An arginine on one of the target's helices sat at the heart of this site, ringed by acidic side chains from the starting antibody Fv. The target was the Mos1 transposase HTH domain-containing protein of Trichuris suis. All structures and binding effects here are model predictions, and experiments might disagree.

Target sequence: MENRVDVRFQQRAVIKFLFHEGVSSDEIHRRLLEVYKDDALSYPRVKFWIAEFRRGRESICDEPRSGRPIEAASNENVAAMNKMVLENRRIAIAEIMARTKLSCGTVESILRDHLRL

Starting Fv: VH: DVQLQESGPSLVKPSQTLSLTCSVTGDSISLYDWSWIRKFPGNRLEYMGYVDDGGGAVYNPSLKSRISITRDTSKNQYYLDLNSVTTEDTATYYCANNFGGYWGQGTLVTVSA VL: DIVLTQSPATLSVTPGNSVSLSCRASQSISDDLHWYQQKSHESPRLLIKYADELESGIPSRFRGRGRGTRFRLSINSVETEDFGMYFCQQMRTDVSTFGGGTKLEIK

This is the structural model for those sequences.
Amino acid sequence: MENRVDVRFQQRAVIKFLFHEGVSSDEIHRRLLEVYKDDALSYPRVKFWIAEFRRGRESICDEPRSGRPIEAASNENVAAMNKMVLENRRIAIAEIMARTKLSCGTVESILRDHLRL
Amino acid sequence: DVQLQESGPSLVKPSQTLSLTCSVTGDSISLYDWSWIRKFPGNRLEYMGYVDDGGGAVYNPSLKSRISITRDTSKNQYYLDLNSVTTEDTATYYCANNFGGYWGQGTLVTVSA
Amino acid sequence: DIVLTQSPATLSVTPGNSVSLSCRASQSISDDLHWYQQKSHESPRLLIKYADELESGIPSRFRGRGRGTRFRLSINSVETEDFGMYFCQQMRTDVSTFGGGTKLEIK
Repeated sequence: MENRVDVRFQQRAVIKFLFHEGVSSDEIHRRLLEVYKDDALSYPRVKFWIAEFRRGRESICDEPRSGRPIEAASNENVAAMNKMVLENRRIAIAEIMARTKLSCGTVESILRDHLRL
Repeated sequence: DVQLQESGPSLVKPSQTLSLTCSVTGDSISLYDWSWIRKFPGNRLEYMGYVDDGGGAVYNPSLKSRISITRDTSKNQYYLDLNSVTTEDTATYYCANNFGGYWGQGTLVTVSA
Repeated sequence: DIVLTQSPATLSVTPGNSVSLSCRASQSISDDLHWYQQKSHESPRLLIKYADELESGIPSRFRGRGRGTRFRLSINSVETEDFGMYFCQQMRTDVSTFGGGTKLEIK
């Protein structure tokens, strides 16, 4: 059973992959509807992500909201994530976020900058 | 930052074509969908349609026979043409990115004899 | 067509009090709903995207919630600059639609 955060990030990753394959926005959305049904991102939302990836965006994370606390890459957070990655090298970003209560951007930063992944 | 600016006539006679230009700076129009929205007297907003990243257009069915939205990527501009206007087309016209974050300042177009 | 019904049409409030504005969709739109503020002679200003995501630069006294057909915009401790028109917009379908608006005015 997948939570909605995991399904949302899955779709963004799928959009990124299919966009780079040269698949059209209509076909990307059609495939998402077929697989995700009611949980599928809307066509305008799919078009937003395609446009962002076309501009060179690499991240599938949300942009920071105004007023949101800035999380630090603390030793505790880095150690917790390192343990999870060592236990499961295929662990999804959404699962790390759920277990650590860290934001998508913080998780991506730690994976890239501290765990060199 | 992305900025949008509407330009065109402020007065159009009935039965003529209303033609507006949106000039976009800070981003390429070929990357996104771009819409036209109008606000009638009495504060009712109507989504008119958009031009997509491939140059195709999607229109509000209520306007389909009268509306054309096109673009010129070399000028980074997109356009609204609304044919056969009546006084009921008097409104403030906005261009906007289709995701809602960037709007032009709006231009009031009055249709009167 | 997806019809958005906003209520009340007019809401009078004393500054410092809190309010909640309603937007109802004629069919499920998941969380594909935006909220805008529009003051006289200004362009619409995006406040909330996708039902509950606060737009950058918008004060945290604005909060959106809802999913499916029922949506709320809350303003905690209304300030004098908050008076004006509020619109919801559905972004579920290719041709978007707007609600009829709620006028927020001083009591």

Numbering is sequential along each chain. Heavy-chain and light-chain residues belong to the antibody, and all others to the target.

Light-chain D94S, in CDR-L3, was likely an improvement. The aspartate had rested against target Y43, whereas serine only grazed Y43 and P44, and heavy-chain D27 lost its salt bridge to R55. These contacts did not explain the gain, but the candidate became the current lead.

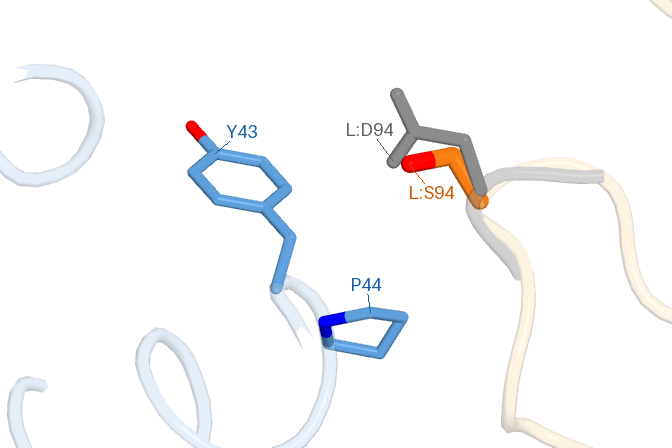
Light-chain D94S (old side chain gray, new orange) beside target Y43 and P44 (blue), with the old binder laid onto the new pose. Dashes in these pictures mark polar contacts in a single prediction; the text follows the consensus of the predictions, so the two can differ.

With heavy-chain D53E and light-chain E53N, S94D and V95A, predicted affinity decreased sharply. In the current lead, heavy-chain D53 formed salt bridges with K47 and R54, light-chain E53 lay near the like-charged D62, and the other two positions made little or no contact. The candidate could not be placed reliably, leaving the cause unknown.

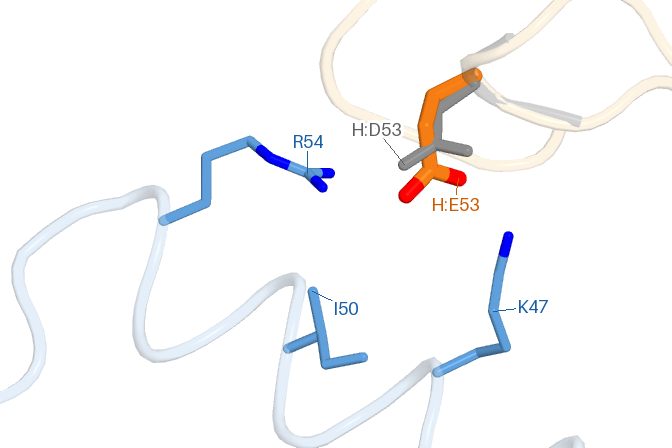
Heavy-chain D53E laid onto the earlier pose, with target K47, I50 and R54.

The heavy-chain Y32S form was predicted to grip the target more tightly. This CDR-H1 tyrosine had packed against A51 and R55 and hydrogen-bonded to R55, while serine only brushed them. Light-chain D32 lost a hydrogen bond to S42, but heavy-chain D27 regained R55 and heavy-chain D53 settled against R54. Removing the ring may have let nearby acids approach these arginines. This became the current lead.

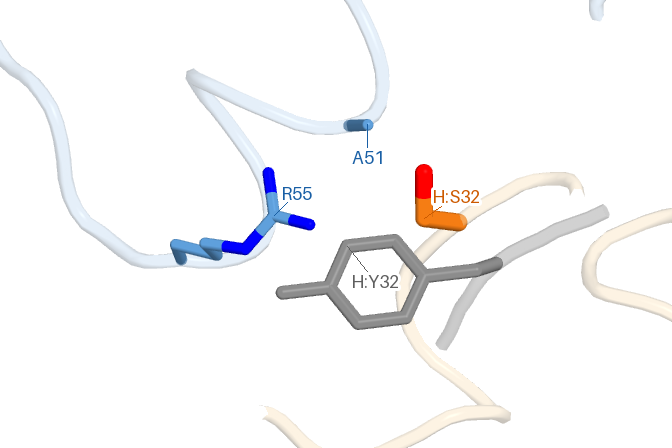
Heavy-chain Y32S with target A51 and R55.

Combining heavy-chain S32L, D33E and F99Y with light-chain T93R greatly reduced modelled affinity. The leucine and arginine made only glancing contacts, and the glutamate kept the salt bridge to K47. The tyrosine retained F48 but lost phenylalanine's packing on K47, while heavy-chain L31 and D53 lost packing on R55 and R54, respectively. Larger side chains may have disturbed the fit, though none could be blamed individually.

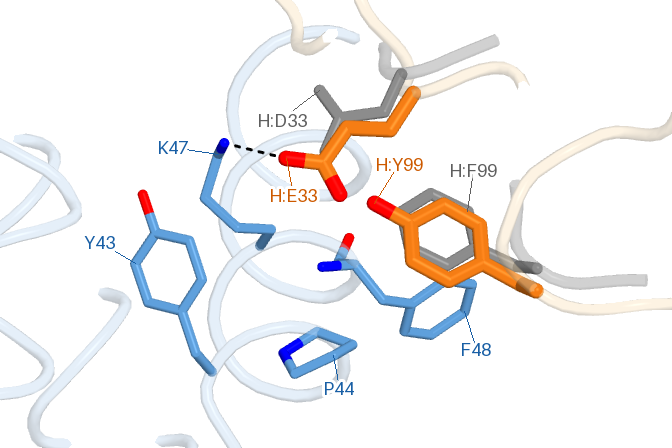
Heavy-chain F99Y and D33E with target Y43, P44, K47 and F48.

For light-chain D32E, in CDR-L1, predicted affinity fell far below the current lead's. Glutamate kept the salt bridge to the central arginine, R45, and added packing and a hydrogen bond with S42, so the contacts offered no explanation. Perhaps the extra methylene made the pairing with R45 less comfortable.

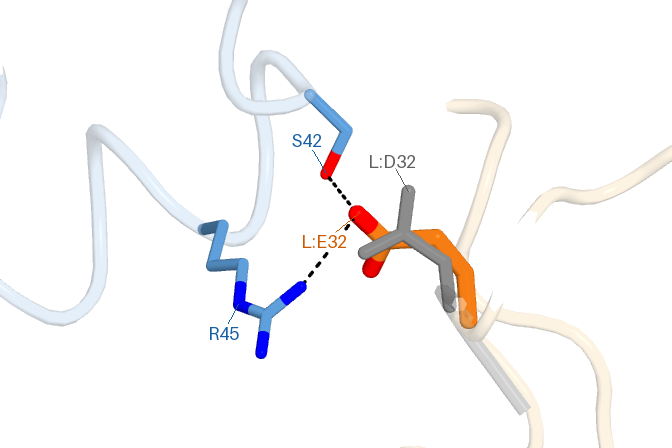
Light-chain D32E with target S42 and R45.

Heavy-chain L31N with light-chain E53V, R92Y and T93S was likely a major setback. Heavy-chain L31 had packed against R54 and R55, light-chain E53 had paired with R8 and R45, and the two CDR-L3 residues had only skimmed the target. No dependable pose emerged, so losing the leucine's packing or the glutamate's charge remained only possible causes.

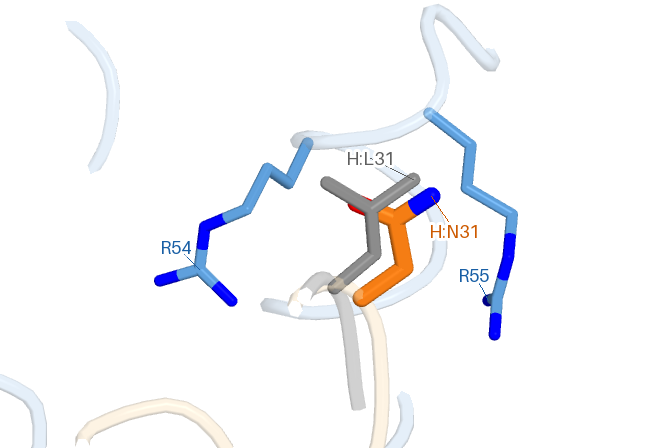
Heavy-chain L31N laid onto the earlier pose, with target R54 and R55.

The heavy-chain D27K candidate's computed affinity dropped steeply. The CDR-H1 salt bridge with R55 gave way to a positive charge beside that arginine, and heavy-chain L31 lost its packing there. Since an earlier lead had managed without this bridge, repulsion probably contributed.

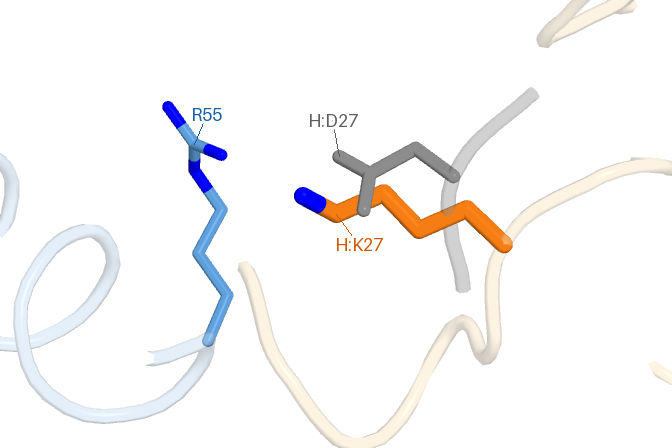
Heavy-chain D27K with target R55.

The light-chain L54H form was expected to hold the target about as tightly. Neither leucine nor histidine made lasting contact from this CDR-L2 position, which plausibly explained the indifference. The change was not kept.

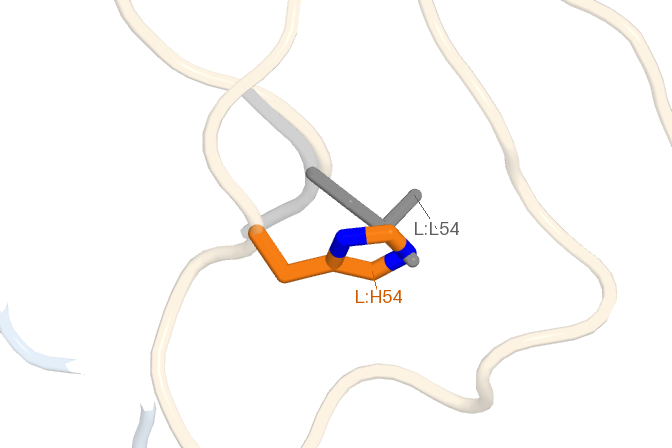
Light-chain L54H, with no target residue close enough to draw.

Heavy-chain L31I, Y50L and F99W together with light-chain L54H enhanced predicted affinity. In CDR-H3, tryptophan preserved the packing on K47 and F48, reached A51 and hydrogen-bonded to the backbone of P44, something phenylalanine has no ring NH to do. Isoleucine kept leucine's contacts, heavy-chain position 50 gave up a faint touch on Y43, and the histidine now lay against R65, although heavy-chain D53 lost its packing on R54. Tryptophan was an appealing explanation, but it was not tested alone. All four changes entered the current lead.

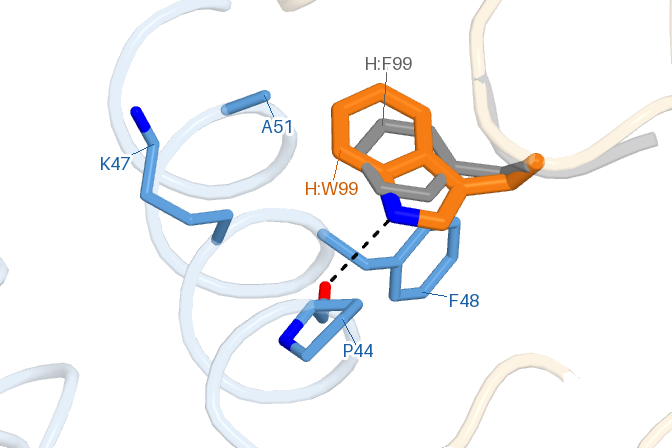
Heavy-chain F99W with target P44, K47, F48 and A51.

With heavy-chain D53E and light-chain D31I, D32N and E53Y, modelled affinity was far below that of the current lead. The three light-chain acids had all paired with R45, and heavy-chain D53 with K47 and R54. The new pose was too uncertain to read, but stripping the negative charge from around R45 was a plausible cause.

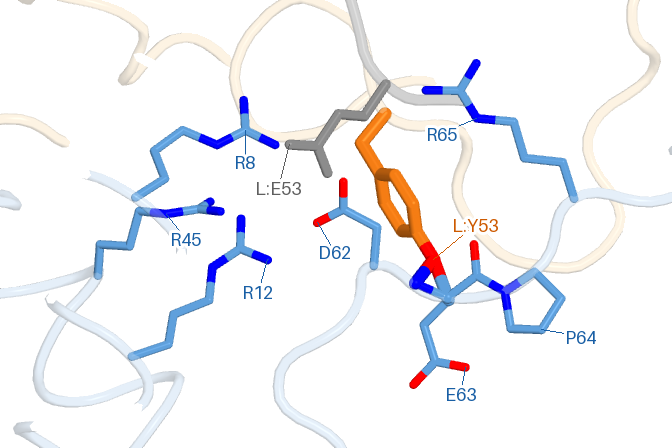
Light-chain E53Y with target residues including R8, R45 and D62.

Heavy-chain D52L, D53N and W99I plus light-chain S56A was likely a large step backward. Asparagine traded the CDR-H2 salt bridges with K47 and R54 for a hydrogen bond to K47, and isoleucine kept only F48 among tryptophan's partners. The other two positions had been marginal. Small gains elsewhere apparently could not offset the lost charge and aromatic surface.

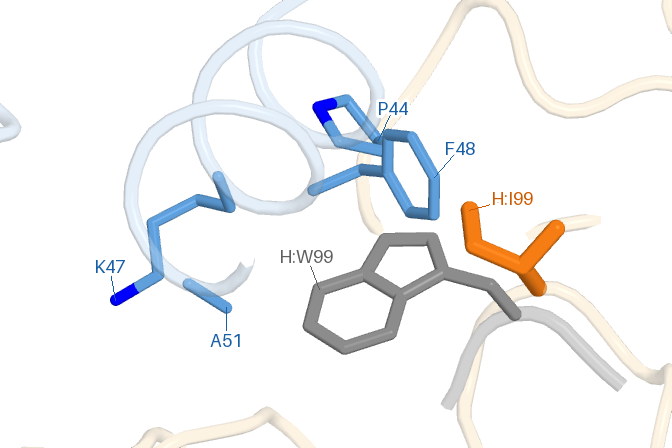
Heavy-chain W99I with target P44, K47, F48 and A51.

The light-chain D31N candidate's predicted affinity decreased. Aspartate in CDR-L1 had formed salt bridges with R8 and R45, whereas the similarly sized but neutral asparagine scarcely reached R45. Heavy-chain S32 and W99 also lost hydrogen bonds. Charge therefore seemed to matter here, perhaps by steadying the wider interface.

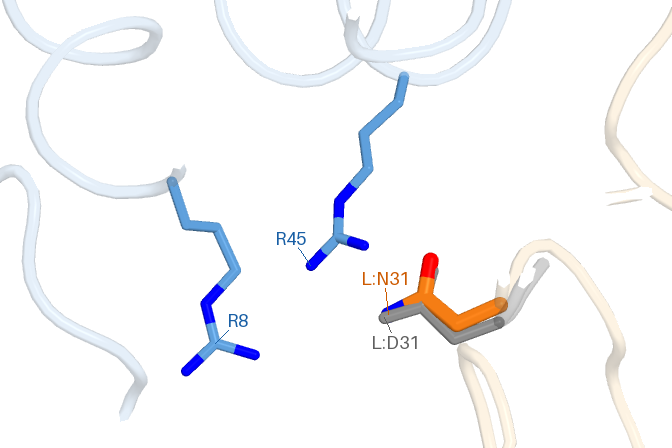
Light-chain D31N with target R8 and R45.

The form carrying light-chain D31W, Y50F, E53Y and R92S was predicted to grip much less tightly. Tryptophan lay against R8 and tyrosine against D62 and E63, replacing acids that had paired with R8 and R45. Phenylalanine kept the old tyrosine's packing on R45 and added F48, while serine remained peripheral. Light-chain D52 picked up R8, but heavy-chain W99 lost its bond to P44. Aromatic packing seemed a poor substitute for charge pairing.

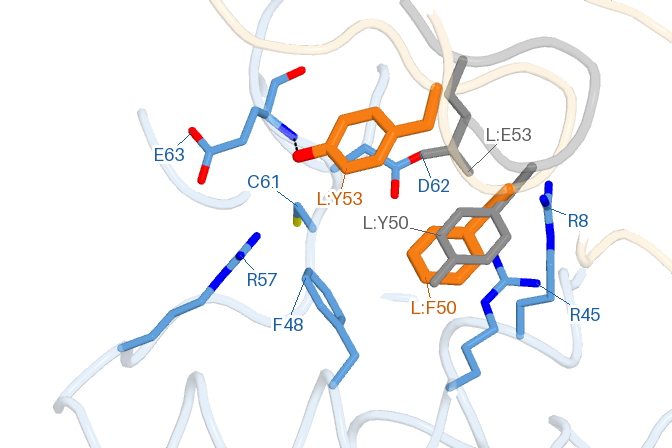
Light-chain E53Y and Y50F with target residues including R8, R45, F48, D62 and E63.

The light-chain R92T substitution was roughly neutral for computed affinity. Arginine had only brushed D38, A40, S42 and P44, and threonine still brushed the last two. Light-chain D31 lost its bridge to R8, hinting that R45 was its more important partner. The current lead stayed unchanged.

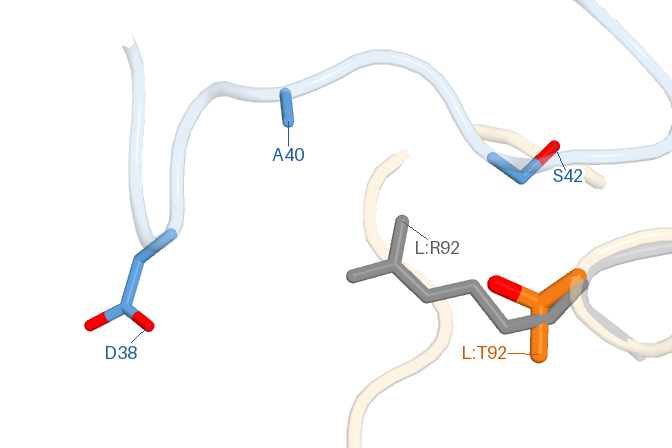
Light-chain R92T with target D38, A40 and S42.

For heavy-chain D53E and W99V with light-chain D32W and Y50E, predicted affinity fell far short of the current lead's. The heavy-chain glutamate held K47 but not R54, and valine packed only on P44 and F48. The new tryptophan turned to the stretch around A40, and the light-chain glutamate packed on R45 without a salt bridge. The pose shifted and light-chain D31, position 32 and E53 all lost their bridges to R45, which probably contributed.

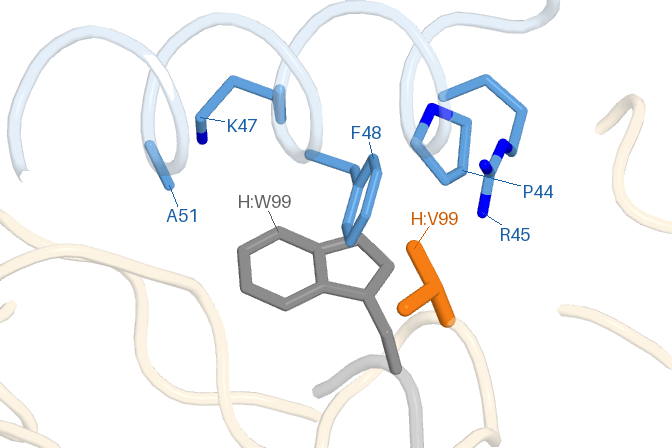
Heavy-chain W99V with target P44, R45, K47, F48 and A51.

Light-chain D32Q was likely a severe setback. Glutamine packed against and hydrogen-bonded to S42 but lost the R45 salt bridge, and heavy-chain W99 lost its hold on P44, K47 and A51. Because glutamate had also fared badly, this position appeared to need aspartate's short reach, and perhaps its charge too.

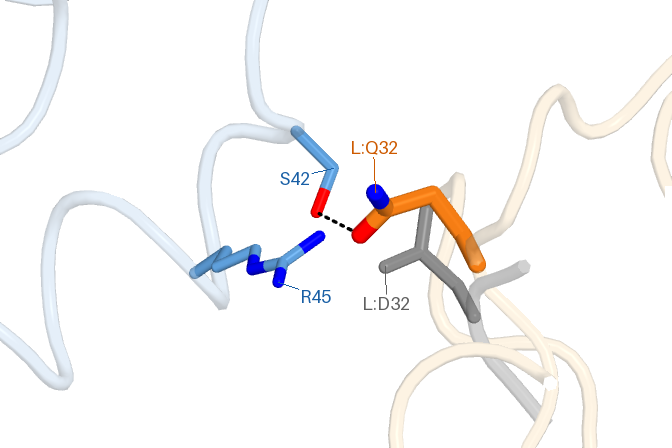
Light-chain D32Q with target S42 and R45.

The best design carried heavy-chain L31I, Y32S, Y50L and F99W with light-chain L54H and D94S. It was predicted to bind far better than the starting Fv, with a confidently modelled interface.

Final Fv: VH: DVQLQESGPSLVKPSQTLSLTCSVTGDSISISDWSWIRKFPGNRLEYMGLVDDGGGAVYNPSLKSRISITRDTSKNQYYLDLNSVTTEDTATYYCANNWGGYWGQGTLVTVSA VL: DIVLTQSPATLSVTPGNSVSLSCRASQSISDDLHWYQQKSHESPRLLIKYADEHESGIPSRFRGRGRGTRFRLSINSVETEDFGMYFCQQMRTSVSTFGGGTKLEIK

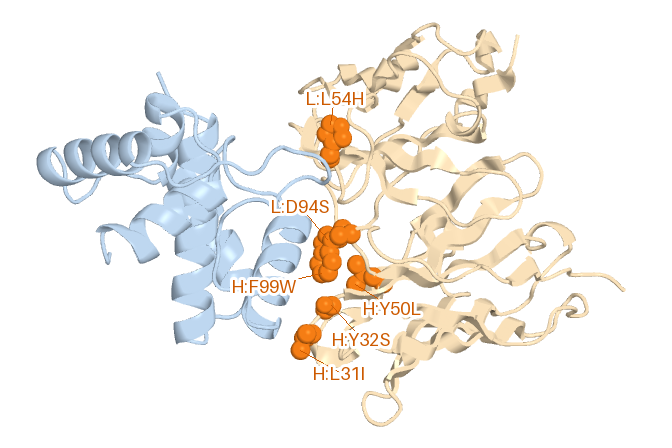
The final complex, with the target pale blue, the binder pale orange and changed side chains as orange spheres.

The predictions favored a binder that met this basic surface with well-placed acids: light-chain D31, D32 and E53 around R45 and R8, heavy-chain D33 and D53 at K47 and R54, and heavy-chain D27 at R55. The evidence was clearest for light-chain D31 and D32 and heavy-chain D27, each changed alone. The best design also placed a large aromatic at heavy-chain 99 against K47, F48 and A51, an aliphatic side chain at heavy-chain 31 against R54 and R55, and a tyrosine at light-chain 50 against R45. Small serines were preferred at heavy-chain 32 and light-chain 94, while light-chain 54 and 92 tolerated the changes tried alone. The predictions argued against neutralizing the acids around R45, lengthening light-chain D32 or putting positive charge beside R55, and, less directly, against shrinking heavy-chain W99.